Q: The target is an Enterocin A Immunity superfamily protein from Furfurilactobacillus siliginis.

Target sequence: MKQTEAIQQAAKDEVHELYNRLSQRTEQSVALLDITDVLMQVYRKIDTTERPEQLLDQLMNYIRNTSMVHHLHFSRDEEANIINLETLGTRVGFNSRSRSVVTKQEFYKLGEVVPQHSAK

Starting minibinder sequence: DLKKELKEVAKKFKSPGTRQKFKLAILYALTIKDEGVKQEVFRRLYKAYLEILKEHGINTEKLKKFFKKYFGISD

Co-folded model of the target and the binder:
Amino acid sequence: MKQTEAIQQAAKDEVHELYNRLSQRTEQSVALLDITDVLMQVYRKIDTTERPEQLLDQLMNYIRNTSMVHHLHFSRDEEANIINLETLGTRVGFNSRSRSVVTKQEFYKLGEVVPQHSAK
Amino acid sequence: DLKKELKEVAKKFKSPGTRQKFKLAILYALTIKDEGVKQEVFRRLYKAYLEILKEHGINTEKLKKFFKKYFGISD
């Protein structure tokens, strides 16, 4: 297995673990549901994407910005998953460029229905 | 002052994208309210980025000094 493919598989595992931890929380805010939706899209794409560093950069940008805007707090184990993903993205794309704020829609194909959540 | 020194450490990462990821990670961690989680996040960030610099043969001293000075983290 090439080093990049090993990193992609490790990222897939971290995304899966983080998704499961967040989905198992008793309280599910709109922001948290949006993050788990995005994690599912990344899980489906990370091992086949031509640009895994870009996908991971987008994921990390989305998670960090969403958590800051909505004051989300992660447990020690959830932060470990997030930091591992950030590190894997940096190793794959050490020389990459990533400068945009990322929205949920950017993880979906044109024409796909983007799940919408509303506050209770 | 922290932000000035953070920019100087980030320059060790040669690409603009990696510099921004490193800076964002530090700035996010500063917003964590739980001090135990915050310290663990900084420790994990230190370990991860130290290894990345080592893997690329880049001098690690500025990173080490920055984490020791601002977060009390060292090897």

A: All structures and changes in binding described here are computational predictions, not experimental observations.

Q: With the starting design as the template, the first variant is R44Y, in the binder's helix 3. What does it do?

A: Arg44 rests against the target's Ala80 and Ile83. With tyrosine, predicted affinity falls sharply, and no reliable bound arrangement emerges. A rigid ring may not fit where the flexible arginine chain lies.

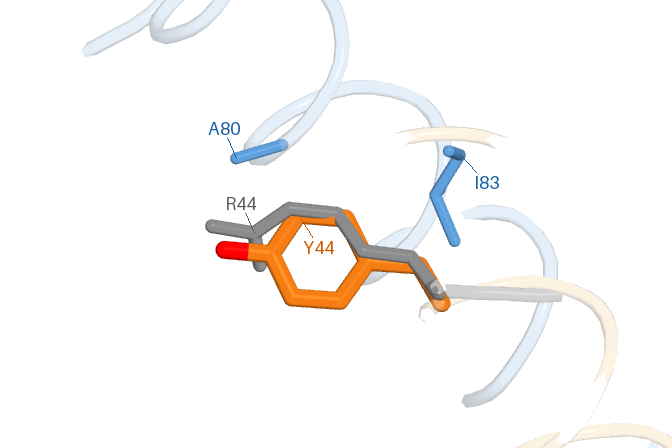
R44Y is shown beside the target's Ala80 and Ile83, with the old side chain gray, the new one orange and target residues blue. Only one of the repeated predictions is pictured each time, with dashes for its possible hydrogen bonds; the text follows the consensus of the predictions, so the two can differ.

Q: What about V37K, in the same helix?

A: Val37 only grazes the target's Phe74, Arg76 and Glu79. Predicted affinity is far lower, and the binder cannot be placed with confidence. Lysine's length and its positive charge near Arg76 are both possible causes.

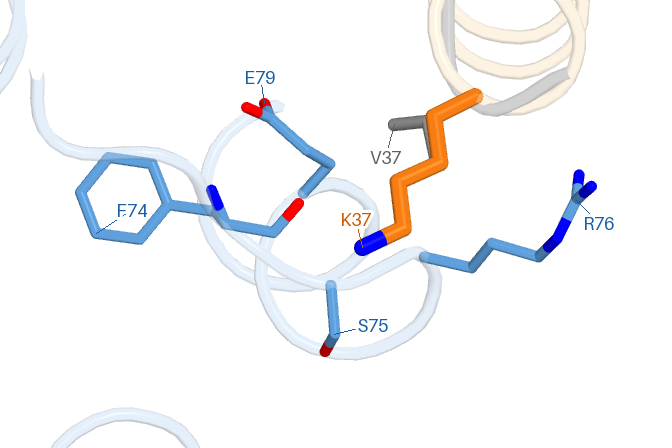
V37K, laid onto the earlier design's pose, appears with the target's Phe74, Arg76 and Glu79.

Q: And L45V, further along helix 3?

A: Leu45 packs against the target's Ile83. The modelled interaction gets much weaker, leaving no trustworthy pose. Valine is still hydrophobic, but it is shorter and less suited to helices, so it may fail to support this contact.

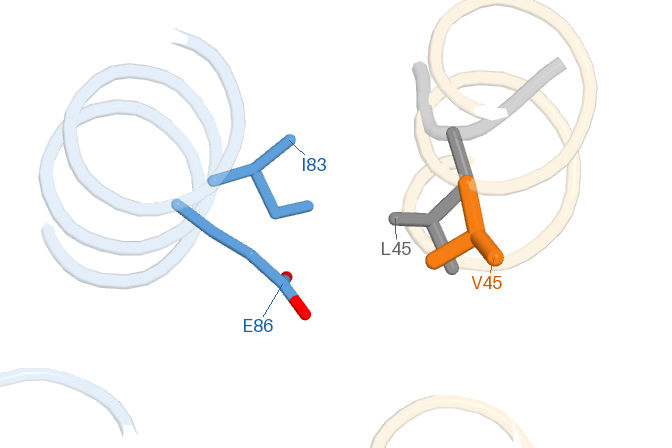
L45V is drawn with the target's Ile83 and Glu86.

Q: I32Y lies in the loop between binder helices 2 and 3. How does it fare?

A: Ile32 hardly reaches the target's Glu79. Predicted affinity rises greatly, and this variant becomes the template. Tyr32 lies against His73 and Glu79 and hydrogen-bonds to Glu79 and the backbone of Phe74. The binder's Tyr28 trades its bond to Glu79 for one to the target's Leu72 backbone. Tyrosine probably suits the site because its ring spans the gap and brings a hydroxyl to polar partners.

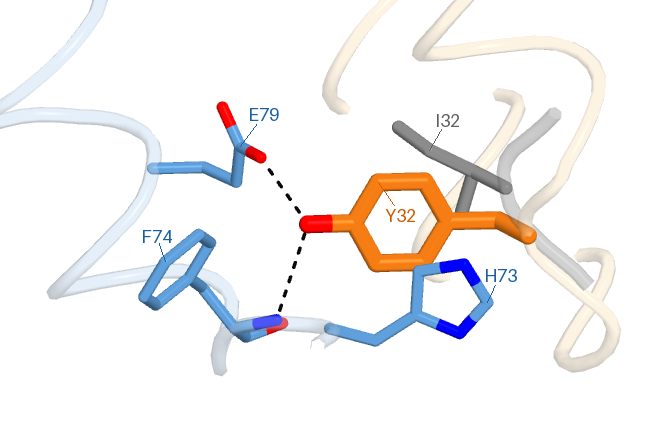
I32Y is shown with the target's His73, Phe74 and Glu79.

Q: What happens with Q20N+K33E, in helix 2 and the following loop?

A: Gln20 contacts the target's Ser98 and hydrogen-bonds to the Arg99 backbone, while Lys33 just brushes His73. Predicted affinity is lower. Asn20 scarcely touches Ser98, and Glu33 has no lasting target contact. The shorter amide may lack reach, but this pair cannot show which substitution is responsible.

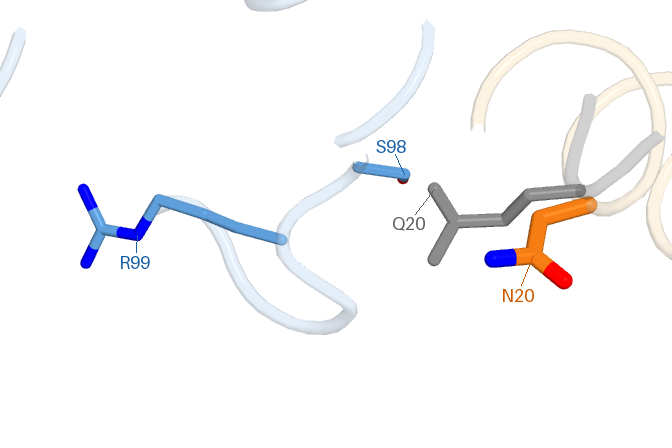
Q20N appears beside the target's Ser98 and Arg99.

Q: What does T18S do in helix 2?

A: Thr18 sits against the target's Thr90 and hydrogen-bonds to the Phe94 backbone. Predicted affinity drops steeply. Serine keeps the bond but loses the packing, and the binder's Gly17 and Gln20 lose their bonds to the target loop at Ser96 and Arg99. Threonine's methyl group seems to help seat this end of the helix.

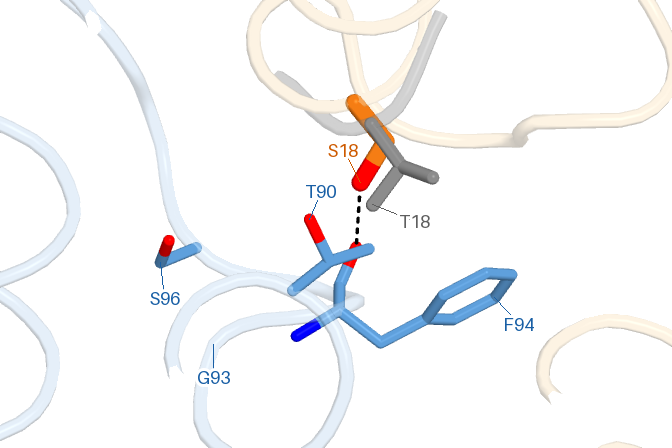
T18S is drawn with the target's Thr90, Gly93, Phe94 and Ser96.

Q: How about K21N, a turn further on?

A: Lys21 forms a salt bridge with the target's Asp57 and a hydrogen bond with Thr90. The modelled interaction gets stronger, so K21N joins the template. Asn21 bonds to both the side chain and backbone of Asp57. Nearby, the binder's Pro16 meets Arg97, while Gly17 and Gln20 switch their bonds to the backbones of Ser98 and Ser100. The compact amide may let the helix settle better against this target loop, outweighing the lost salt bridge.

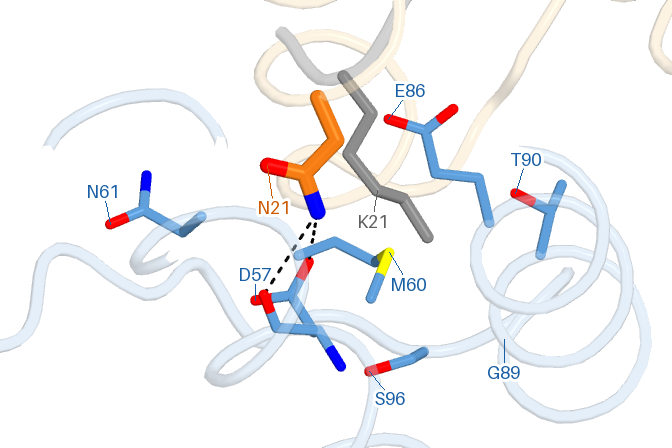
K21N is shown among target residues including Asp57, Asn61 and Thr90.

Q: What comes of G17M, near the start of helix 2?

A: Gly17 makes a backbone-to-backbone hydrogen bond with the target's Ser98. Predicted affinity falls. Methionine touches Asp57, Asn61 and Arg99, but that bond disappears, as does the binder's Asn21 bond to the Asp57 side chain. Having no side chain probably lets glycine bring the backbones close together.

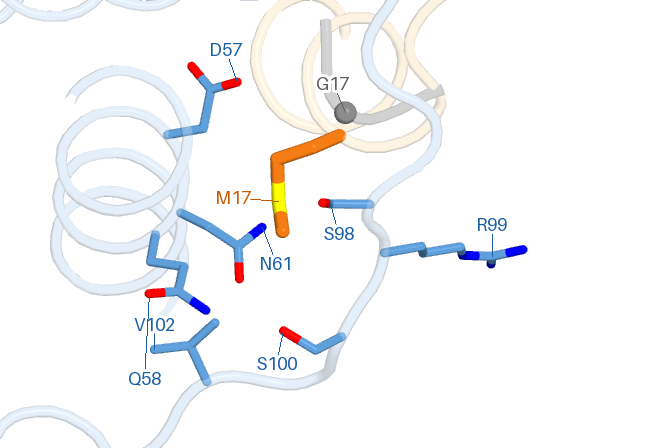
M17, from the G17M substitution, appears with the target's Asp57, Asn61, Ser98 and Arg99.

Q: What about V37L in helix 3?

A: In this template, Val37 leans on the target's Arg76. The result is lower predicted affinity. Leucine touches the same residue, so the contacts offer little explanation, though space may be limited.

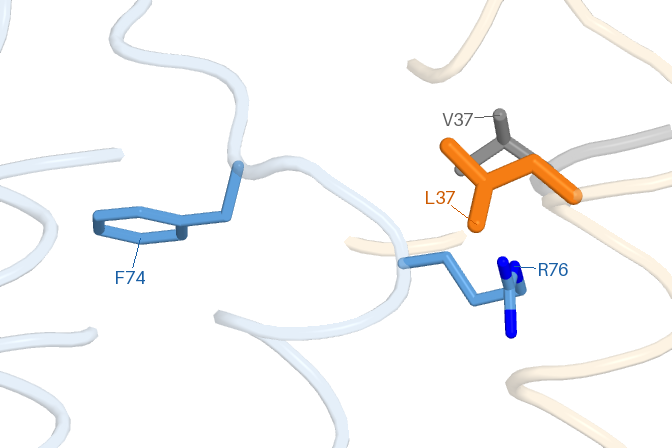
V37L is drawn beside the target's Phe74 and Arg76.

Q: And V41Q, on the next turn?

A: Val41 packs against the target's Glu79. Here the modelled interaction gets far weaker. Glutamine touches Arg76, Glu79 and Ala80, but distant bonds break, from the binder's Gln20 to Ser100 and from Asn21 to the Asp57 side chain. A longer, polar residue may shift the whole binder without gaining a hydrogen bond of its own.

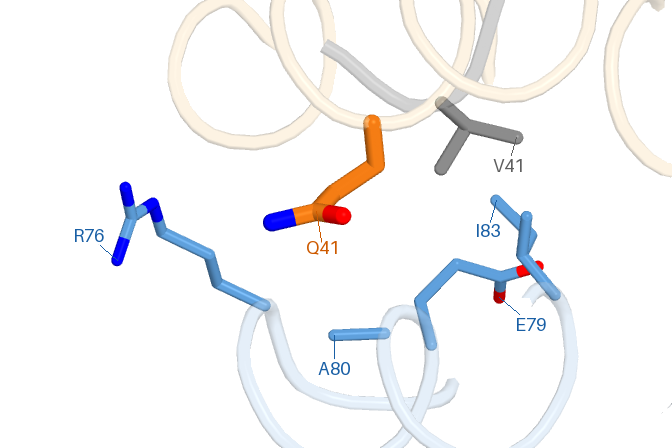
V41Q is shown with the target's Arg76, Glu79, Ala80 and Ile83.

Q: T18V+Y28F removes two hydroxyls from helix 2. What follows?

A: Thr18 now contacts only the target's Thr90. Tyr28 lies against Arg64, Ser67, Met68, His73 and Phe74 and bonds to the Leu72 backbone. Predicted affinity is higher, and both substitutions enter the template. Val18 and Phe28 preserve the packing, although the Leu72 bond is gone. The binder's Phe13 gains contact with Phe94, and Leu24 with Asn65. Burying a hydroxyl costs energy, so nonpolar shapes may serve better here, but neither substitution can be credited alone.

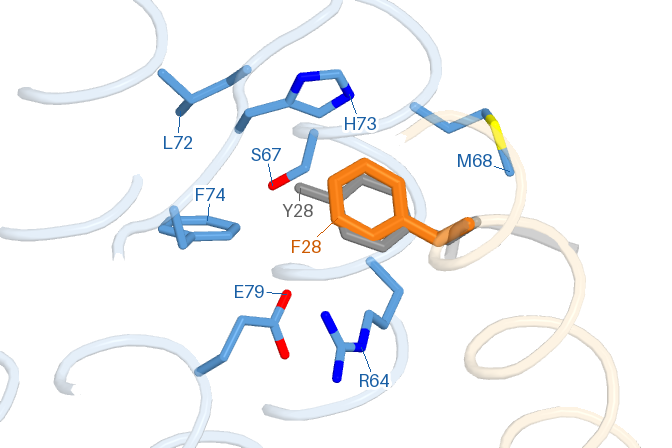
Y28F appears among target residues including Arg64, Met68, Leu72 and Phe74.

Q: What does V18L do?

A: Val18 rests on the target's Thr90. Predicted affinity is much lower. Leucine also reaches Phe94, but the binder's Phe13 loses that contact, Pro16 leaves Arg97, and Gly17 loses its Ser98 bond. Together with the serine result, this suggests a site fitted to the compact, branched shape shared by valine and threonine.

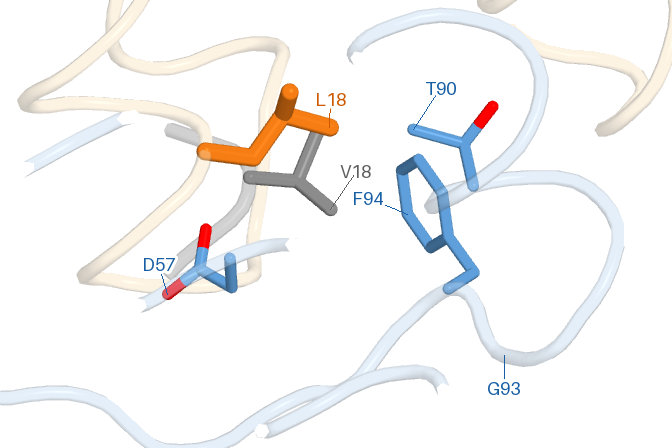
V18L is drawn with the target's Asp57, Thr90, Gly93 and Phe94.

Q: How does V37L behave on the current template?

A: Val37 still contacts the target's Arg76. Predicted affinity falls again. Leucine keeps that contact, while the binder's Gln20 loses a bond to Arg99 and Arg44 leaves Ala80. Both lysine and leucine are larger than valine, so extra bulk here may disturb the fit elsewhere.

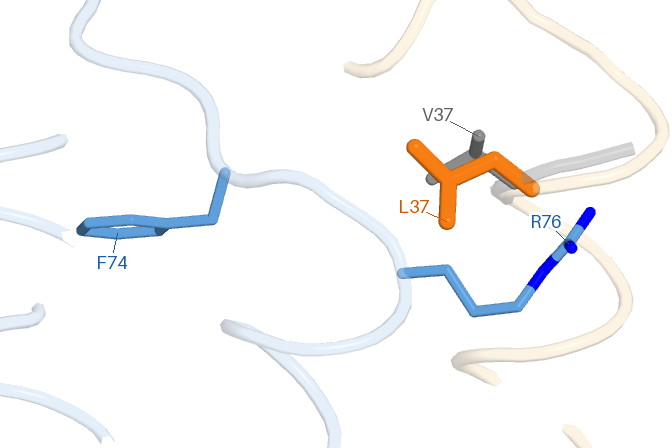
V37L is shown next to the target's Phe74 and Arg76.

Q: What happens with P16Y, at the beginning of helix 2?

A: Pro16 nestles against the target's Arg97 and Arg99. The modelled interaction weakens greatly. Tyrosine merely skims Ser98 and Ser100, and the binder's Gly17 and Gln20 lose their bonds to that loop. Proline's small, rigid ring probably shapes the start of the helix and fits where tyrosine cannot.

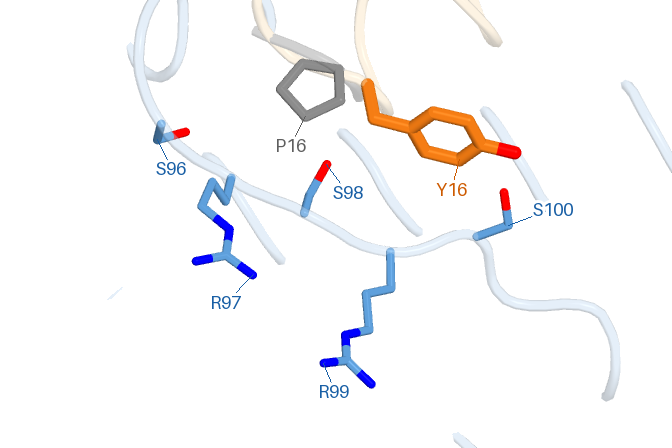
P16Y appears with the target loop from Ser96 to Ser100.

Q: And N21P, within that helix?

A: Asn21 hydrogen-bonds to the target's Asp57 and touches Asn61. There is a large fall in predicted affinity. Proline makes only glancing contact with Asp57 and Glu86, and the binder's Pro16 and Gly17 lose their hold on the target loop. Proline cannot donate hydrogen bonds and likely distorts the helix this far in.

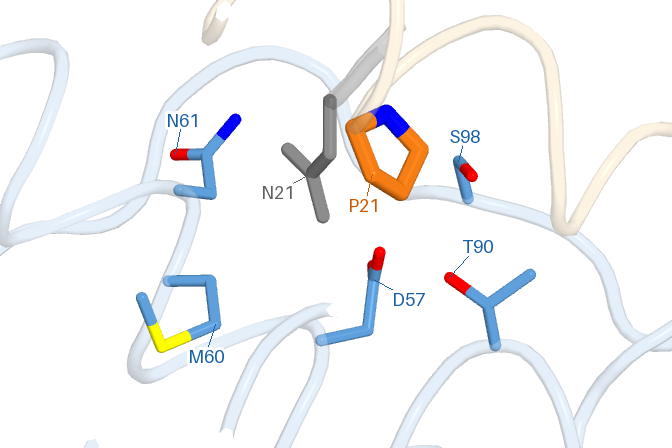
N21P is drawn among target residues including Asp57, Asn61 and Thr90.

Q: What about R44T in helix 3?

A: Arg44 lies across the target's Ala80 and Ile83. Predicted affinity is lower. Threonine reaches only Ile83, and the binder's Ala48 loses contact with Thr87. With tyrosine also unfavorable, arginine's long, flexible chain seems useful for packing, even without a salt bridge.

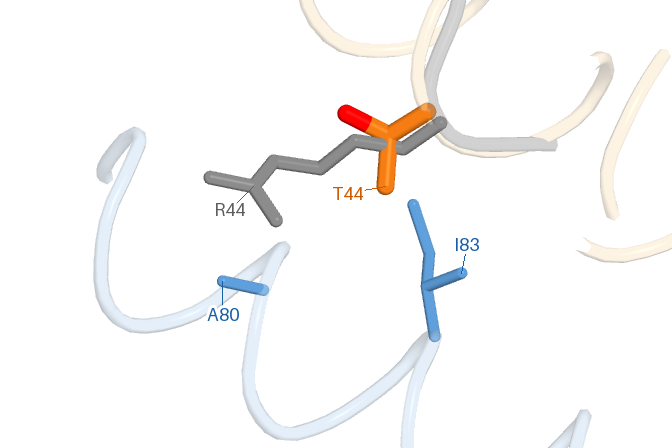
R44T is shown beside the target's Ala80 and Ile83.

Q: How does A48Q fare, a turn later?

A: Ala48 touches the target's Thr87. Predicted affinity is essentially unchanged, and the template keeps alanine. Glutamine retains the contact and hydrogen-bonds to Asn84 and Thr87, while the binder's Leu24 loses Asn65. The new bonds may only repay the cost of displacing water and ordering a longer side chain.

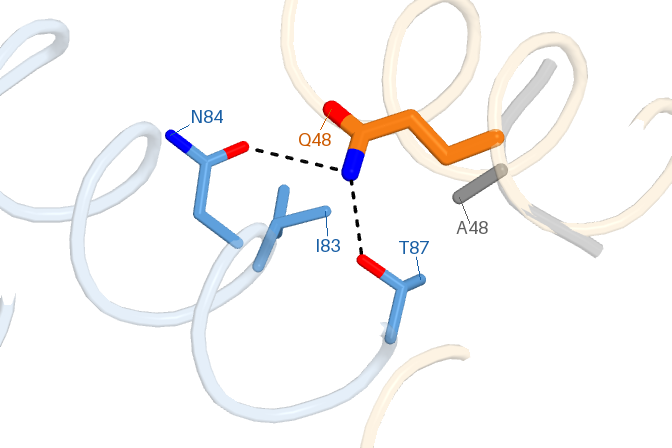
A48Q appears with the target's Ile83, Asn84 and Thr87.

Q: What does F28W do in helix 2?

A: Phe28 is surrounded by the target's Arg64, Ser67, Met68, His73 and Phe74. The modelled interaction gets weaker. Tryptophan keeps those partners, adds Glu79 and bonds to the Leu72 backbone, but the binder's Gln20 loses its Arg99 bond and Leu24 leaves Asn65. The larger ring may nudge the helix out of place.

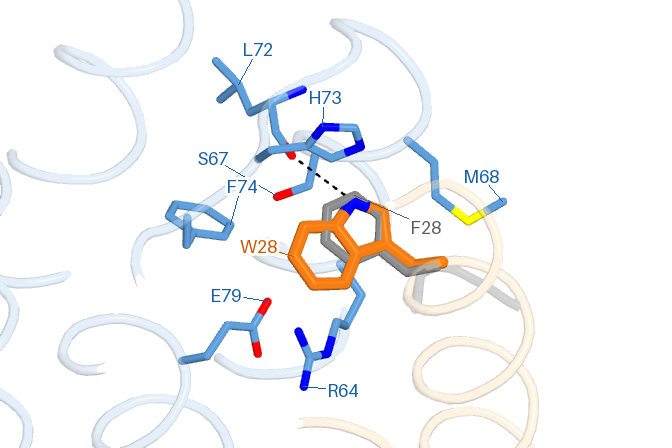
F28W is drawn among target residues including Arg64, Met68, Leu72 and Glu79.

Q: And Q20N on its own?

A: Gln20 lies against the target's Arg99, bonding to it and to the Ser100 backbone. Predicted affinity falls a long way. Asparagine only brushes Asn61, and the binder's Pro16 loses Arg97 and Arg99. One methylene shorter, the amide apparently cannot reach the loop, consistent with the earlier paired variant.

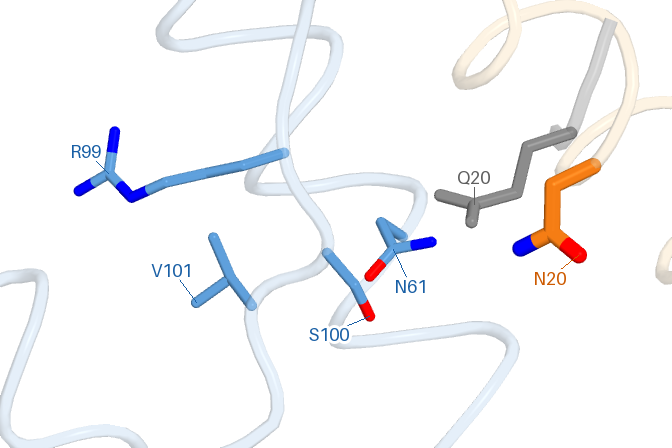
Q20N is shown with the target's Asn61, Arg99, Ser100 and Val101.

Q: Which design is best overall?

A: The template carrying T18V+K21N+Y28F+I32Y. Its predicted affinity is far higher than the starting design's, and its interface is modelled with confidence.

Final sequence: DLKKELKEVAKKFKSPGVRQNFKLAILFALTYKDEGVKQEVFRRLYKAYLEILKEHGINTEKLKKFFKKYFGISD

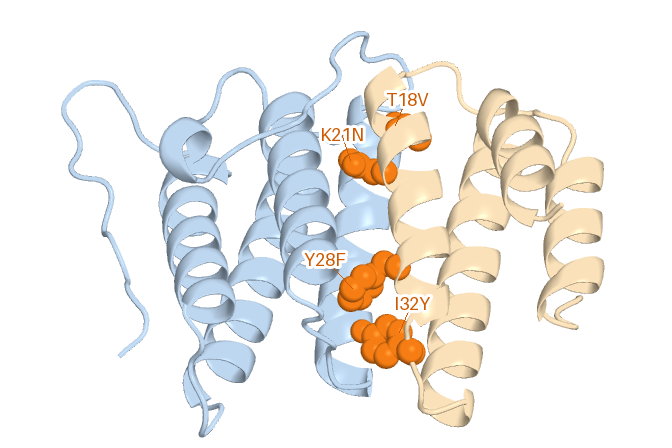
The whole final complex shows the target in pale blue and the binder in pale orange, with side chains that differ from the start as orange spheres.

Q: What does this target want from a binder?

A: In binder helix 2, the predictions favor a close fit to the target's Arg97 to Ser100 loop: rigid Pro16, tiny Gly17 and an amide with the reach of Gln20. Beside them, they favor compact, branched Val18 against the target's Thr90 and the short amide of Asn21 at Asp57. Further along, they favor a single aromatic ring at binder position 28, near the target's Met68 and Phe74, and Tyr32 to pack against His73 and bond to Glu79 and the Phe74 backbone.

In helix 3, they favor small, nonpolar Val37 and Val41 at the target's Arg76 and Glu79, with long Arg44 and hydrophobic Leu45 over Ile83. Binder position 48 tolerates alanine or glutamine. The binder's Phe13, Ile52, His56 and Ile58 gather around the target's Phe94, and Glu40 and Glu55 form salt bridges with Arg76 and Arg91, though no variant tests these positions.

The predictions argue against extra bulk at binder positions 16, 17, 18, 28, 37 and 41, shorter side chains at 18, 20, 44 and 45, tyrosine at 44 and proline at 21. They favor added contacts only when the rest of the interface stays well seated.